# Antibody recognition of a Solimonas nucleoside diphosphate kinase regulator

The target was the nucleoside diphosphate kinase regulator from Solimonas.

Target sequence: MSRALRPAPPLLIERGQYERLRAVALAALDALPELAGTLLDEIERATLVGADALPADVVALGRAVRYQDEASGAIRSVRVVLPHEADPATQRISVLTPVGAALIGLREAQRMPWTLNGETRVLSVLRVGELS

Starting antibody Fv, numbered sequentially along each chain: VH: QVQLQQSGPGLVKPSQTLSLTCGISGDSISSSSAFWNWLRQSPSRGLEWLGRTRLDKSPTNDYAVSMKSRITINPDTSRNQFSLQLNSVTPEDTAVYYCARTPLAGGLPSRPYEVVWGRGTLVTVSS VL: QSVLTQPPSASGTPGQRVTISCSGSSSNIGANAVNWYQQVPGKPPKLLIYYDDERASGVSDRFSGSKSGTSASLAISGLQSEDEADYYCEAYDDSLKGGVFGGGTKLTVL

Predicted structure:
Amino acid sequence: MSRALRPAPPLLIERGQYERLRAVALAALDALPELAGTLLDEIERATLVGADALPADVVALGRAVRYQDEASGAIRSVRVVLPHEADPATQRISVLTPVGAALIGLREAQRMPWTLNGETRVLSVLRVGELS
Amino acid sequence: QVQLQQSGPGLVKPSQTLSLTCGISGDSISSSSAFWNWLRQSPSRGLEWLGRTRLDKSPTNDYAVSMKSRITINPDTSRNQFSLQLNSVTPEDTAVYYCARTPLAGGLPSRPYEVVWGRGTLVTVSS
Amino acid sequence: QSVLTQPPSASGTPGQRVTISCSGSSSNIGANAVNWYQQVPGKPPKLLIYYDDERASGVSDRFSGSKSGTSASLAISGLQSEDEADYYCEAYDDSLKGGVFGGGTKLTVL
């Protein structure tokens, strides 16, 4: 079946991080085919930029991001990381989670549909990077 | 500028239904950029969030677990308002009731984070 | 009993710094943003701080917020008589699926 008709927001990903994300997603295809496939689809549609050209307000591995789950209104601050670096106690979430996969490559003020427990939700990126 | 105007009776008998309305000026109830909330405040329990509605094509309502069996919040697009109904009230429901607008995706340059409160309505539940 | 725990009172003299604590759990403050409200008698609450540490529009830079773990703090520097009010913390709770408040702190300026 084709993807939903709703337009997806544009994504920006740094080339080196793209290669790491792709490797992680490919390695997870057998164990997590739906999530890894979704992550692959998202990173393959992204605009790739060089290391010096990724804007500071784009979600990238290791950057702090504040986002809102628009259904619950909950506002959370996390860092998206590779799966082996995940640590809930320090708000580090794996890119191989529904939220982590949805956040990577988004820019401040962008909204992204994502699926939680079979339910489609929207998340909004409120801030990327260190809080002042 | 967004303003909220509350109305409804200040005295309700036990076992009856408490009904309040909150009129909106300066914004639309059908705006998908806000939650429309009801809260209450009493000396014994302080501030309590009761529930909210958001209207994005259709209403999505969330209610506090403690209130879920008795509460209904309805948006009304034709009058640009939203209502609170609380069934089977007891004297423990005596409080000042507030409506409030909280922003969705606020705190961005184009959308400041602002919370707007109604003035409050004292509702006394007594025989 | 309120879900978030605040001291029932706090006091200071003009010019001093006062802090008000707010203690929660991993399902609320530990996972979610904290807001702070000021309430003077006879009026609805007024937003002071949102997203843990951001000042609302028009709020003096004497007010600041912070969060560590499952606790949050509101600080008021250069205390003034006009700061005498009740102060409430608030956060979304994942388990209760809604907003939760502290019991409030009455600040007295001596």

All structures and outcomes described here were predicted by calculation, and none was measured.

## The surfaces around target E70 and R66

The first variant combined R to M at position 54 of VH with E to D at position 54 of VL, and was strongly disfavored by the calculation. VH R54 had formed a salt bridge with target E70 and a hydrogen bond to its backbone, while VL E54 had paired with target R127. Methionine lacks arginine's charge, and aspartate has less reach than glutamate. Either could have mattered, but no reliable complex emerged. The starting design remained the current lead.

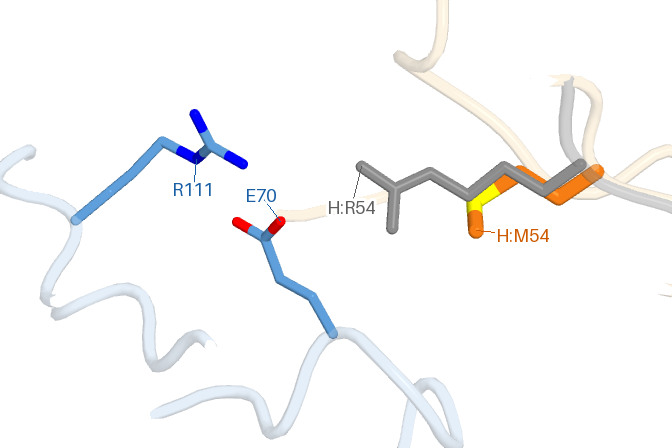
R to M at VH position 54 (old side chain gray, new orange), with target E70 and R111 in blue. Each close-up shows one of several predicted models, with close polar atoms joined by dashes; some don't hold up in repeat predictions, and the text doesn't count them.

Replacing A with G at VH position 105 and Y with A at VL position 51 brought a predicted gain. Glycine kept the backbone hydrogen bond to target Q68. VL A51 gave up tyrosine's contact with target L126 but still lay against R66 and I75, and its backbone now bonded to R66. Nearby, VL D53 acquired a salt bridge to that same arginine, suggesting that removing the ring had improved access to it. Both replacements were carried forward in the new lead.

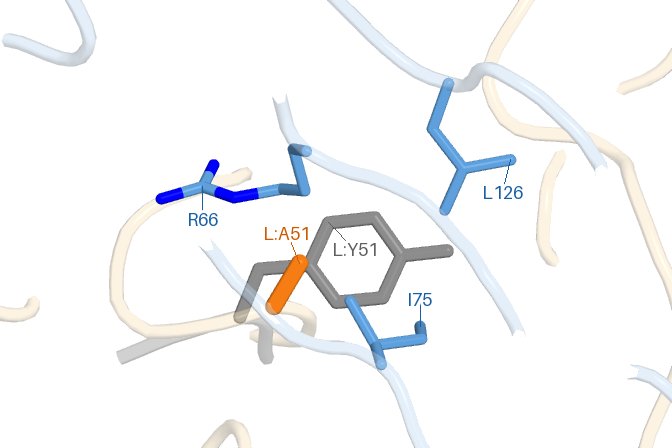
Y to A at VL position 51, with target R66, I75 and L126.

With L to Y at VH position 104 and D to T at VL position 53, predicted affinity was far lower. VH L104 had rested against target E70, and neutral threonine could not reproduce the salt bridge from VL D53 to target R66. Added bulk and lost charge were both plausible causes, although the binding geometry was too uncertain to tell.

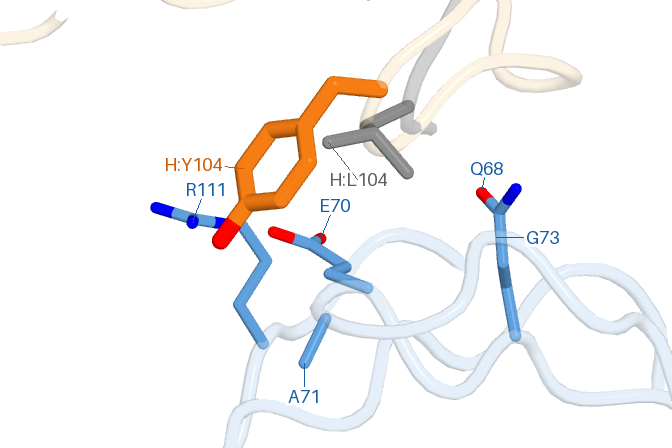
L to Y at VH position 104, near target Q68, E70 and R111.

K to S at VH position 57, together with A to Y at VL position 51, gave a large predicted loss. The lysine had only grazed target R3. The restored tyrosine regained target L126, but the salt bridge between VL D53 and target R66 disappeared, as did the contact of VL Y92 with target S72. The ring again seemed to compete with charge pairing at R66.

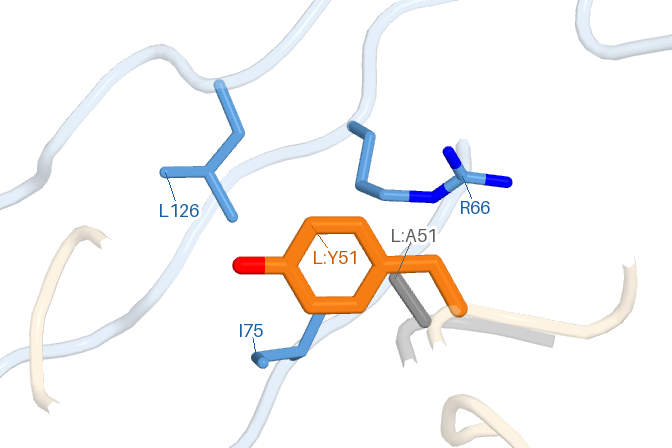
A to Y at VL position 51, beside target R66, I75 and L126.

## The target's turn at S72 and the adjoining strand

The variant with G to E at VH position 106 and Y to E at VL position 92 was disfavored by the calculation. VH E106 only brushed the target, much as glycine had. VL E92 still met target S72 and A74, but these small, neutral residues offered no opposite charge. The cost may have come from partly burying an unpaired carboxylate.

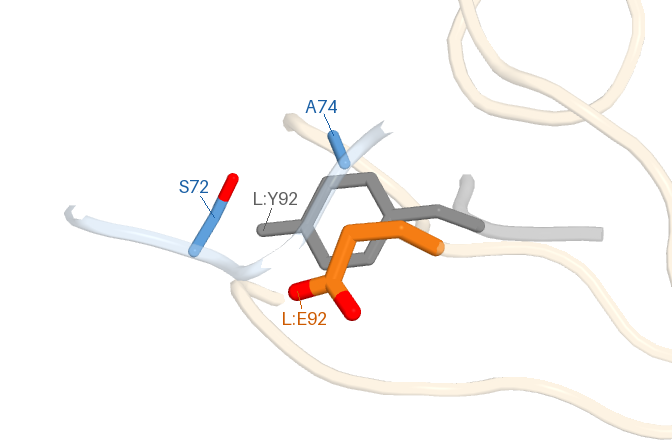
Y to E at VL position 92, with target S72 and A74.

K to V at VH position 57 and A to M at VL position 33 were together expected to reduce affinity sharply. The valine made no lasting contact. Methionine preserved alanine's backbone pairing with target I75 and extended its packing to R66, R76 and S77, yet VL A51 lost its hydrogen bond to target R66. The larger side chain may have disturbed its neighbors despite touching more of the target.

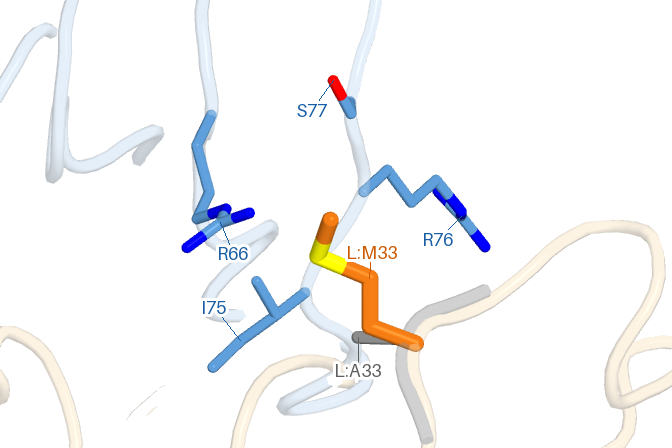
A to M at VL position 33, among target R66, I75, R76 and S77.

In VH, F to Y at position 35 and G to I at position 106 produced a large predicted loss. F35 had leaned on target S72, and G106 had skimmed target L126. Both replacements added bulk, and isoleucine would also restrict the loop's backbone, but the variant could not be placed reliably enough to check either explanation.

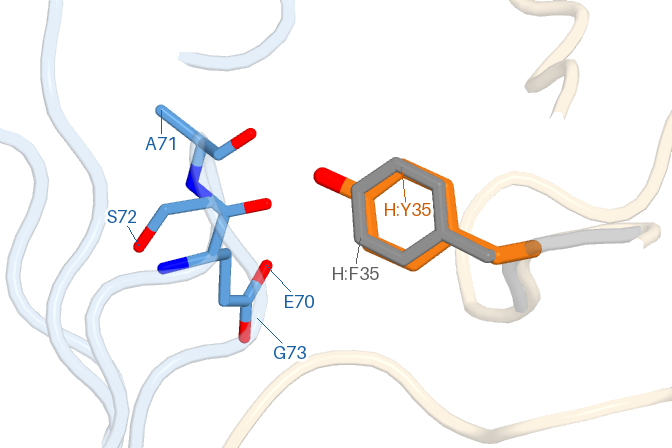
F to Y at VH position 35, with the variant overlaid on the earlier pose near target E70, A71, S72 and G73.

Another VH pair, K to I at position 57 and P to S at position 103, lowered predicted affinity. Isoleucine found target R6, and serine retained proline's backbone hydrogen bond to target Q68. At the target's turn, VH F35 lost S72 while VH R52 gained contacts with A71 and S72. These mixed changes did not clearly explain the result.

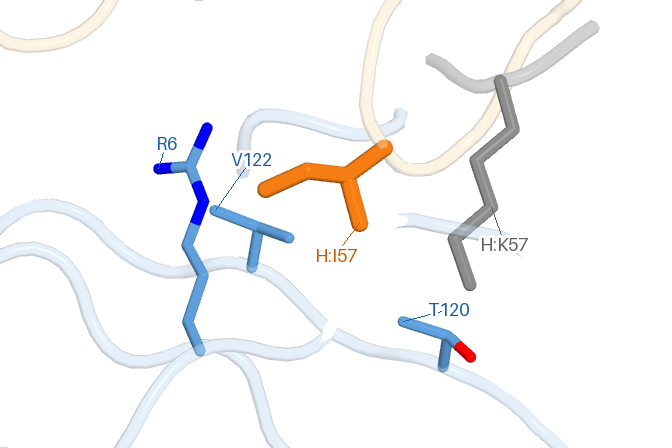
K to I at VH position 57, with the old binder overlaid on the new pose near target R6, T120 and V122.

R to Q at position 52 and R to L at position 54, both in VH, were heavily disfavored by the calculation. The arginines had donated hydrogen bonds to the target backbone at S72 and E70, respectively, and R54 had also paired with the E70 carboxylate. No dependable binding arrangement was found without them, consistent with one or both anchoring this turn.

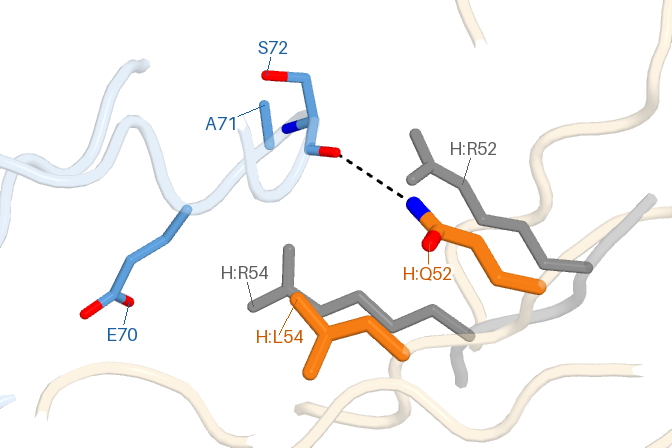
R to Q at VH position 52 and R to L at VH position 54, with target E70, A71 and S72.

For Y to R at VH position 113 with G to A at VL position 30, the outcome was a predicted loss. The tyrosine had covered target I75, whereas arginine found no stable partner, and VL A51 also lost touch with I75. VL A30 lacked glycine's backbone hydrogen bond to target Q91. Uncovering the hydrophobic isoleucine probably contributed.

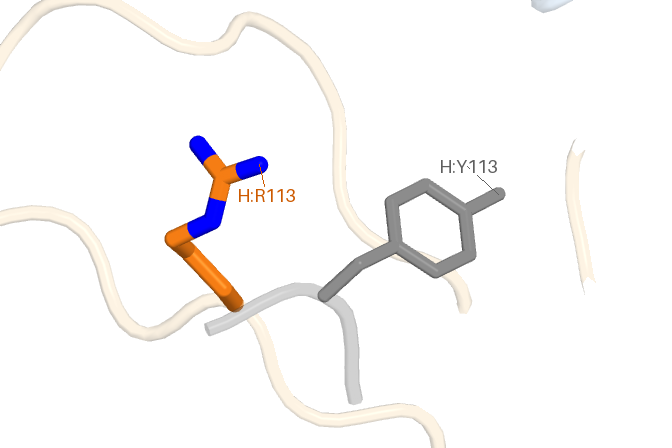
Y to R at VH position 113, with the old binder overlaid on the new pose and no target residue near enough to draw.

When P to L at VH position 103 accompanied N to E at VL position 32, predicted affinity fell steeply. The proline backbone had bonded to target Q68, and the asparagine to target R76. Glutamate might seem a natural partner for that arginine, but there was no trustworthy model of the complex, and the cause remained open.

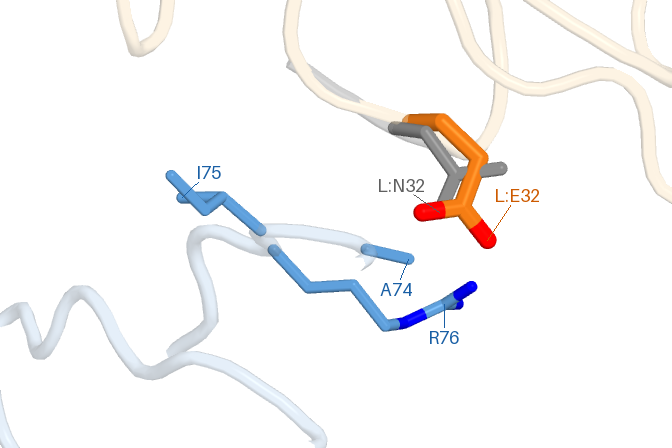
N to E at VL position 32, with the variant overlaid on the earlier pose near target A74, I75 and R76.

## Target R66, the C terminus and the flanking contacts

D to R at VH position 56 and E to Q at VL position 54 were expected to reduce affinity. Neither residue at VH position 56 engaged the target consistently. VL E54 formed a salt bridge with target R66 in the current lead, whereas glutamine barely reached R66 or R127. Because the two side chains are similar in size, the missing charge was the likelier explanation.

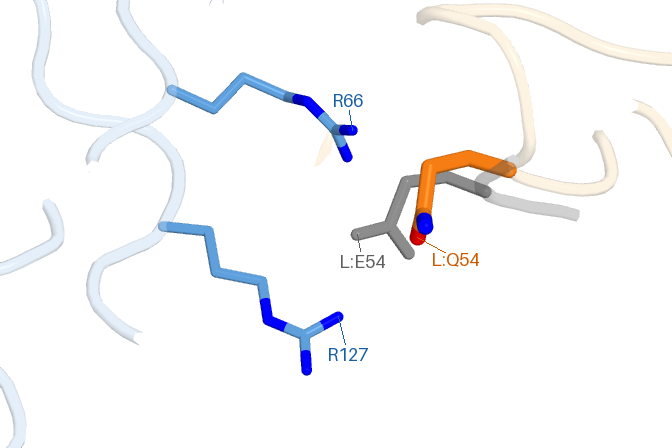
E to Q at VL position 54, with target R66 and R127.

Two VL replacements, D to Y at position 53 and G to L at position 99, were favored by the calculation. Y53 exchanged the salt bridge to target R66 for a hydrogen bond, bonded to the backbone of target L131, and lay against L131 and S132. VH L104 gained contact with target Q68 and VH L108 with target L126, although VL A51 lost its hydrogen bond to R66 and its packing against I75.

VL position 99 had no persistent target contact before or after. Reaching the target's C terminus was therefore the more visible explanation, though an indirect effect of leucine could not be excluded. Both replacements entered the current lead.

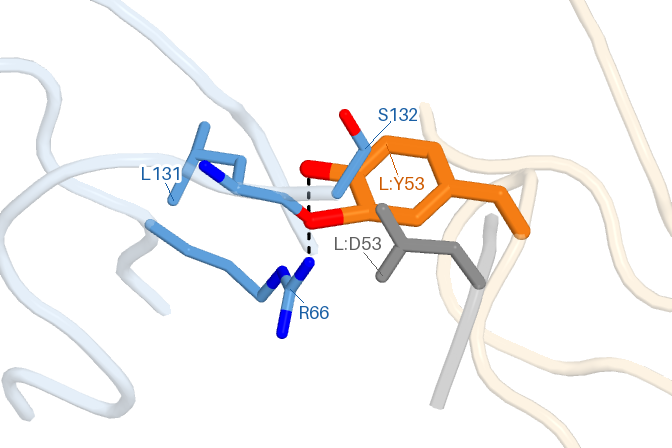
D to Y at VL position 53, with target R66, L131 and S132.

Also in VL, A to V at position 33 and A to Y at position 51 led to much lower predicted affinity. Valine kept alanine's contacts with target I75. Tyrosine again spread across target R66, I75 and L126, and this time VL E54 lost its salt bridge to R66. Each return of the tyrosine had thus separated an acidic neighbor from this arginine, although another replacement was always present.

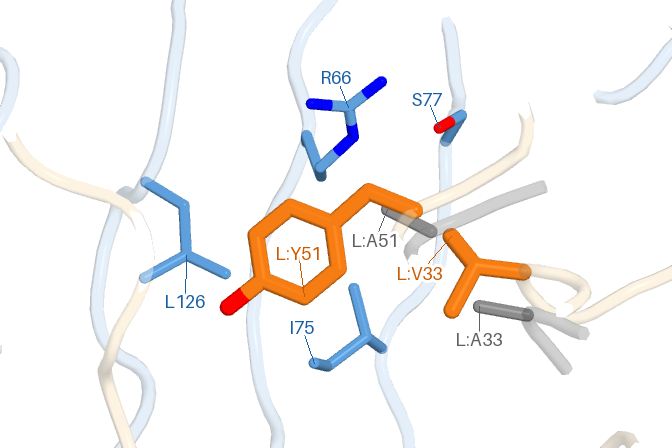
A to Y at VL position 51 and A to V at VL position 33, with target R66, I75, S77 and L126.

S to T at position 32 and R to H at position 54 of VH registered a predicted loss. Position 32 had no regular target partner in either form. Histidine, shorter than arginine and mostly neutral, kept neither the salt bridge nor the backbone hydrogen bond with target E70. VL Y53 also lost its bond to target L131. Arginine appeared worth keeping despite the like charge of nearby target R111.

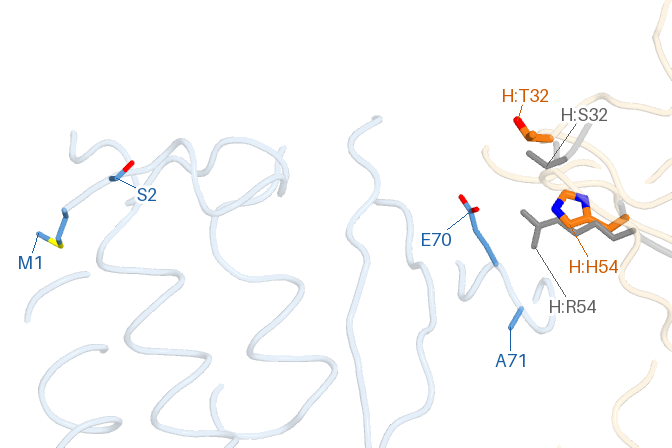
R to H at VH position 54 and S to T at VH position 32, with target M1, S2, E70 and A71.

A variant carrying L to N at VH position 108 and Y to S at VL position 92 was disfavored by the calculation. Leucine had nestled against target A109 and L126, whereas asparagine only brushed E108 and L126. Serine retained target A74 but lost S72, and the bond from VL Y53 to target L131 was absent. The smaller, polar side chains probably covered these patches less well.

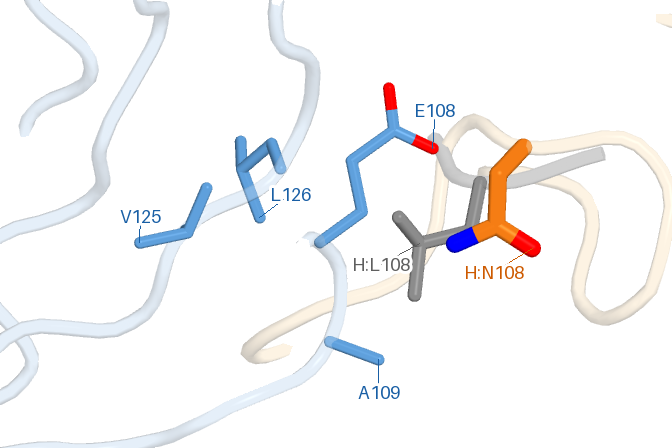
L to N at VH position 108, with target E108, A109, V125 and L126.

With E to Q at position 54 and Y to F at position 92 of VL, predicted affinity was lower. Glutamine surrendered the salt bridges to target R66 and R127, and VH L108 lost target L126. Phenylalanine preserved the packing against target S72 and A74, which again pointed toward the missing charge without ruling out a role for the tyrosine hydroxyl.

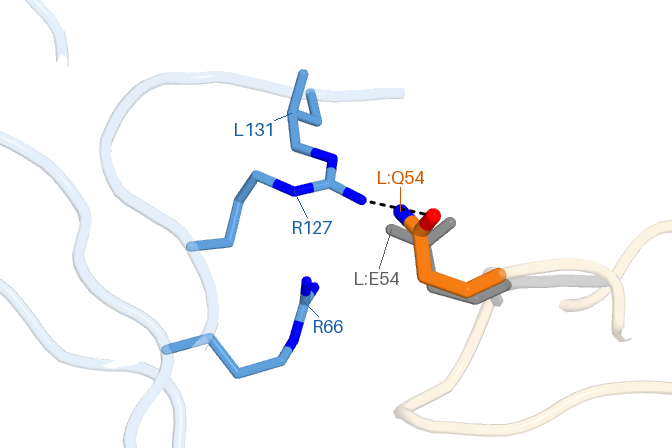
E to Q at VL position 54, with target R66, R127 and L131.

## The interface as a whole

The best design carried A to G at VH position 105 and, in VL, Y to A at position 51, D to Y at position 53 and G to L at position 99. Its predicted affinity was far higher than that of the starting design, and its interface was modelled with confidence.

Final sequence: VH: QVQLQQSGPGLVKPSQTLSLTCGISGDSISSSSAFWNWLRQSPSRGLEWLGRTRLDKSPTNDYAVSMKSRITINPDTSRNQFSLQLNSVTPEDTAVYYCARTPLGGGLPSRPYEVVWGRGTLVTVSS VL: QSVLTQPPSASGTPGQRVTISCSGSSSNIGANAVNWYQQVPGKPPKLLIYADYERASGVSDRFSGSKSGTSASLAISGLQSEDEADYYCEAYDDSLKGLVFGGGTKLTVL

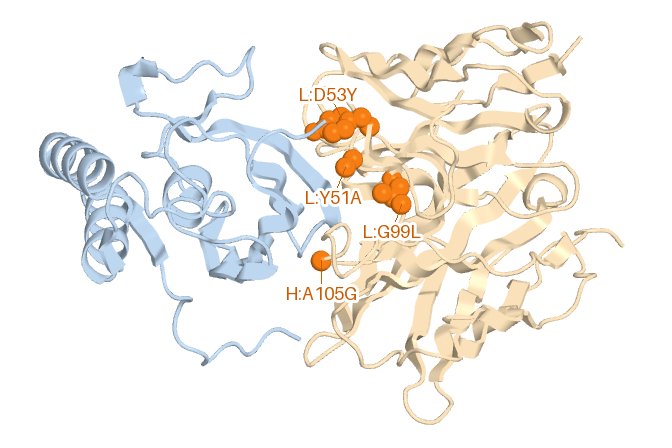
The final complex, with the target pale blue, the binder pale orange and side chains that differ from the start as orange spheres.

The predictions favored complementary charges: arginine at VH position 54 for target E70, and glutamate at VL position 54 for target R66 and R127. Around target R66, they preferred a small residue at VL position 51 and a tyrosine at VL position 53 that reached the C terminus. Packing came from VH L104 against target Q68 and E70, VH L108 against A109 and L126, and the aromatic VH F35, VH Y113 and VL Y92 along target S72 to I75. Hydrogen bonds linked VH R52 to target S72, VH G105 to Q68, VL A33 to I75 and VL N32 to R76. VL D94 also paired with R76 but was never varied.

The calculation disfavored variants that removed the charge at either position 54, enlarged VL A33, VL A51 or VH G106, or put polar side chains at the packing positions. Because replacements always came in pairs, these preferences remained inferences. Together they suggested judging each added contact by what it displaced nearby.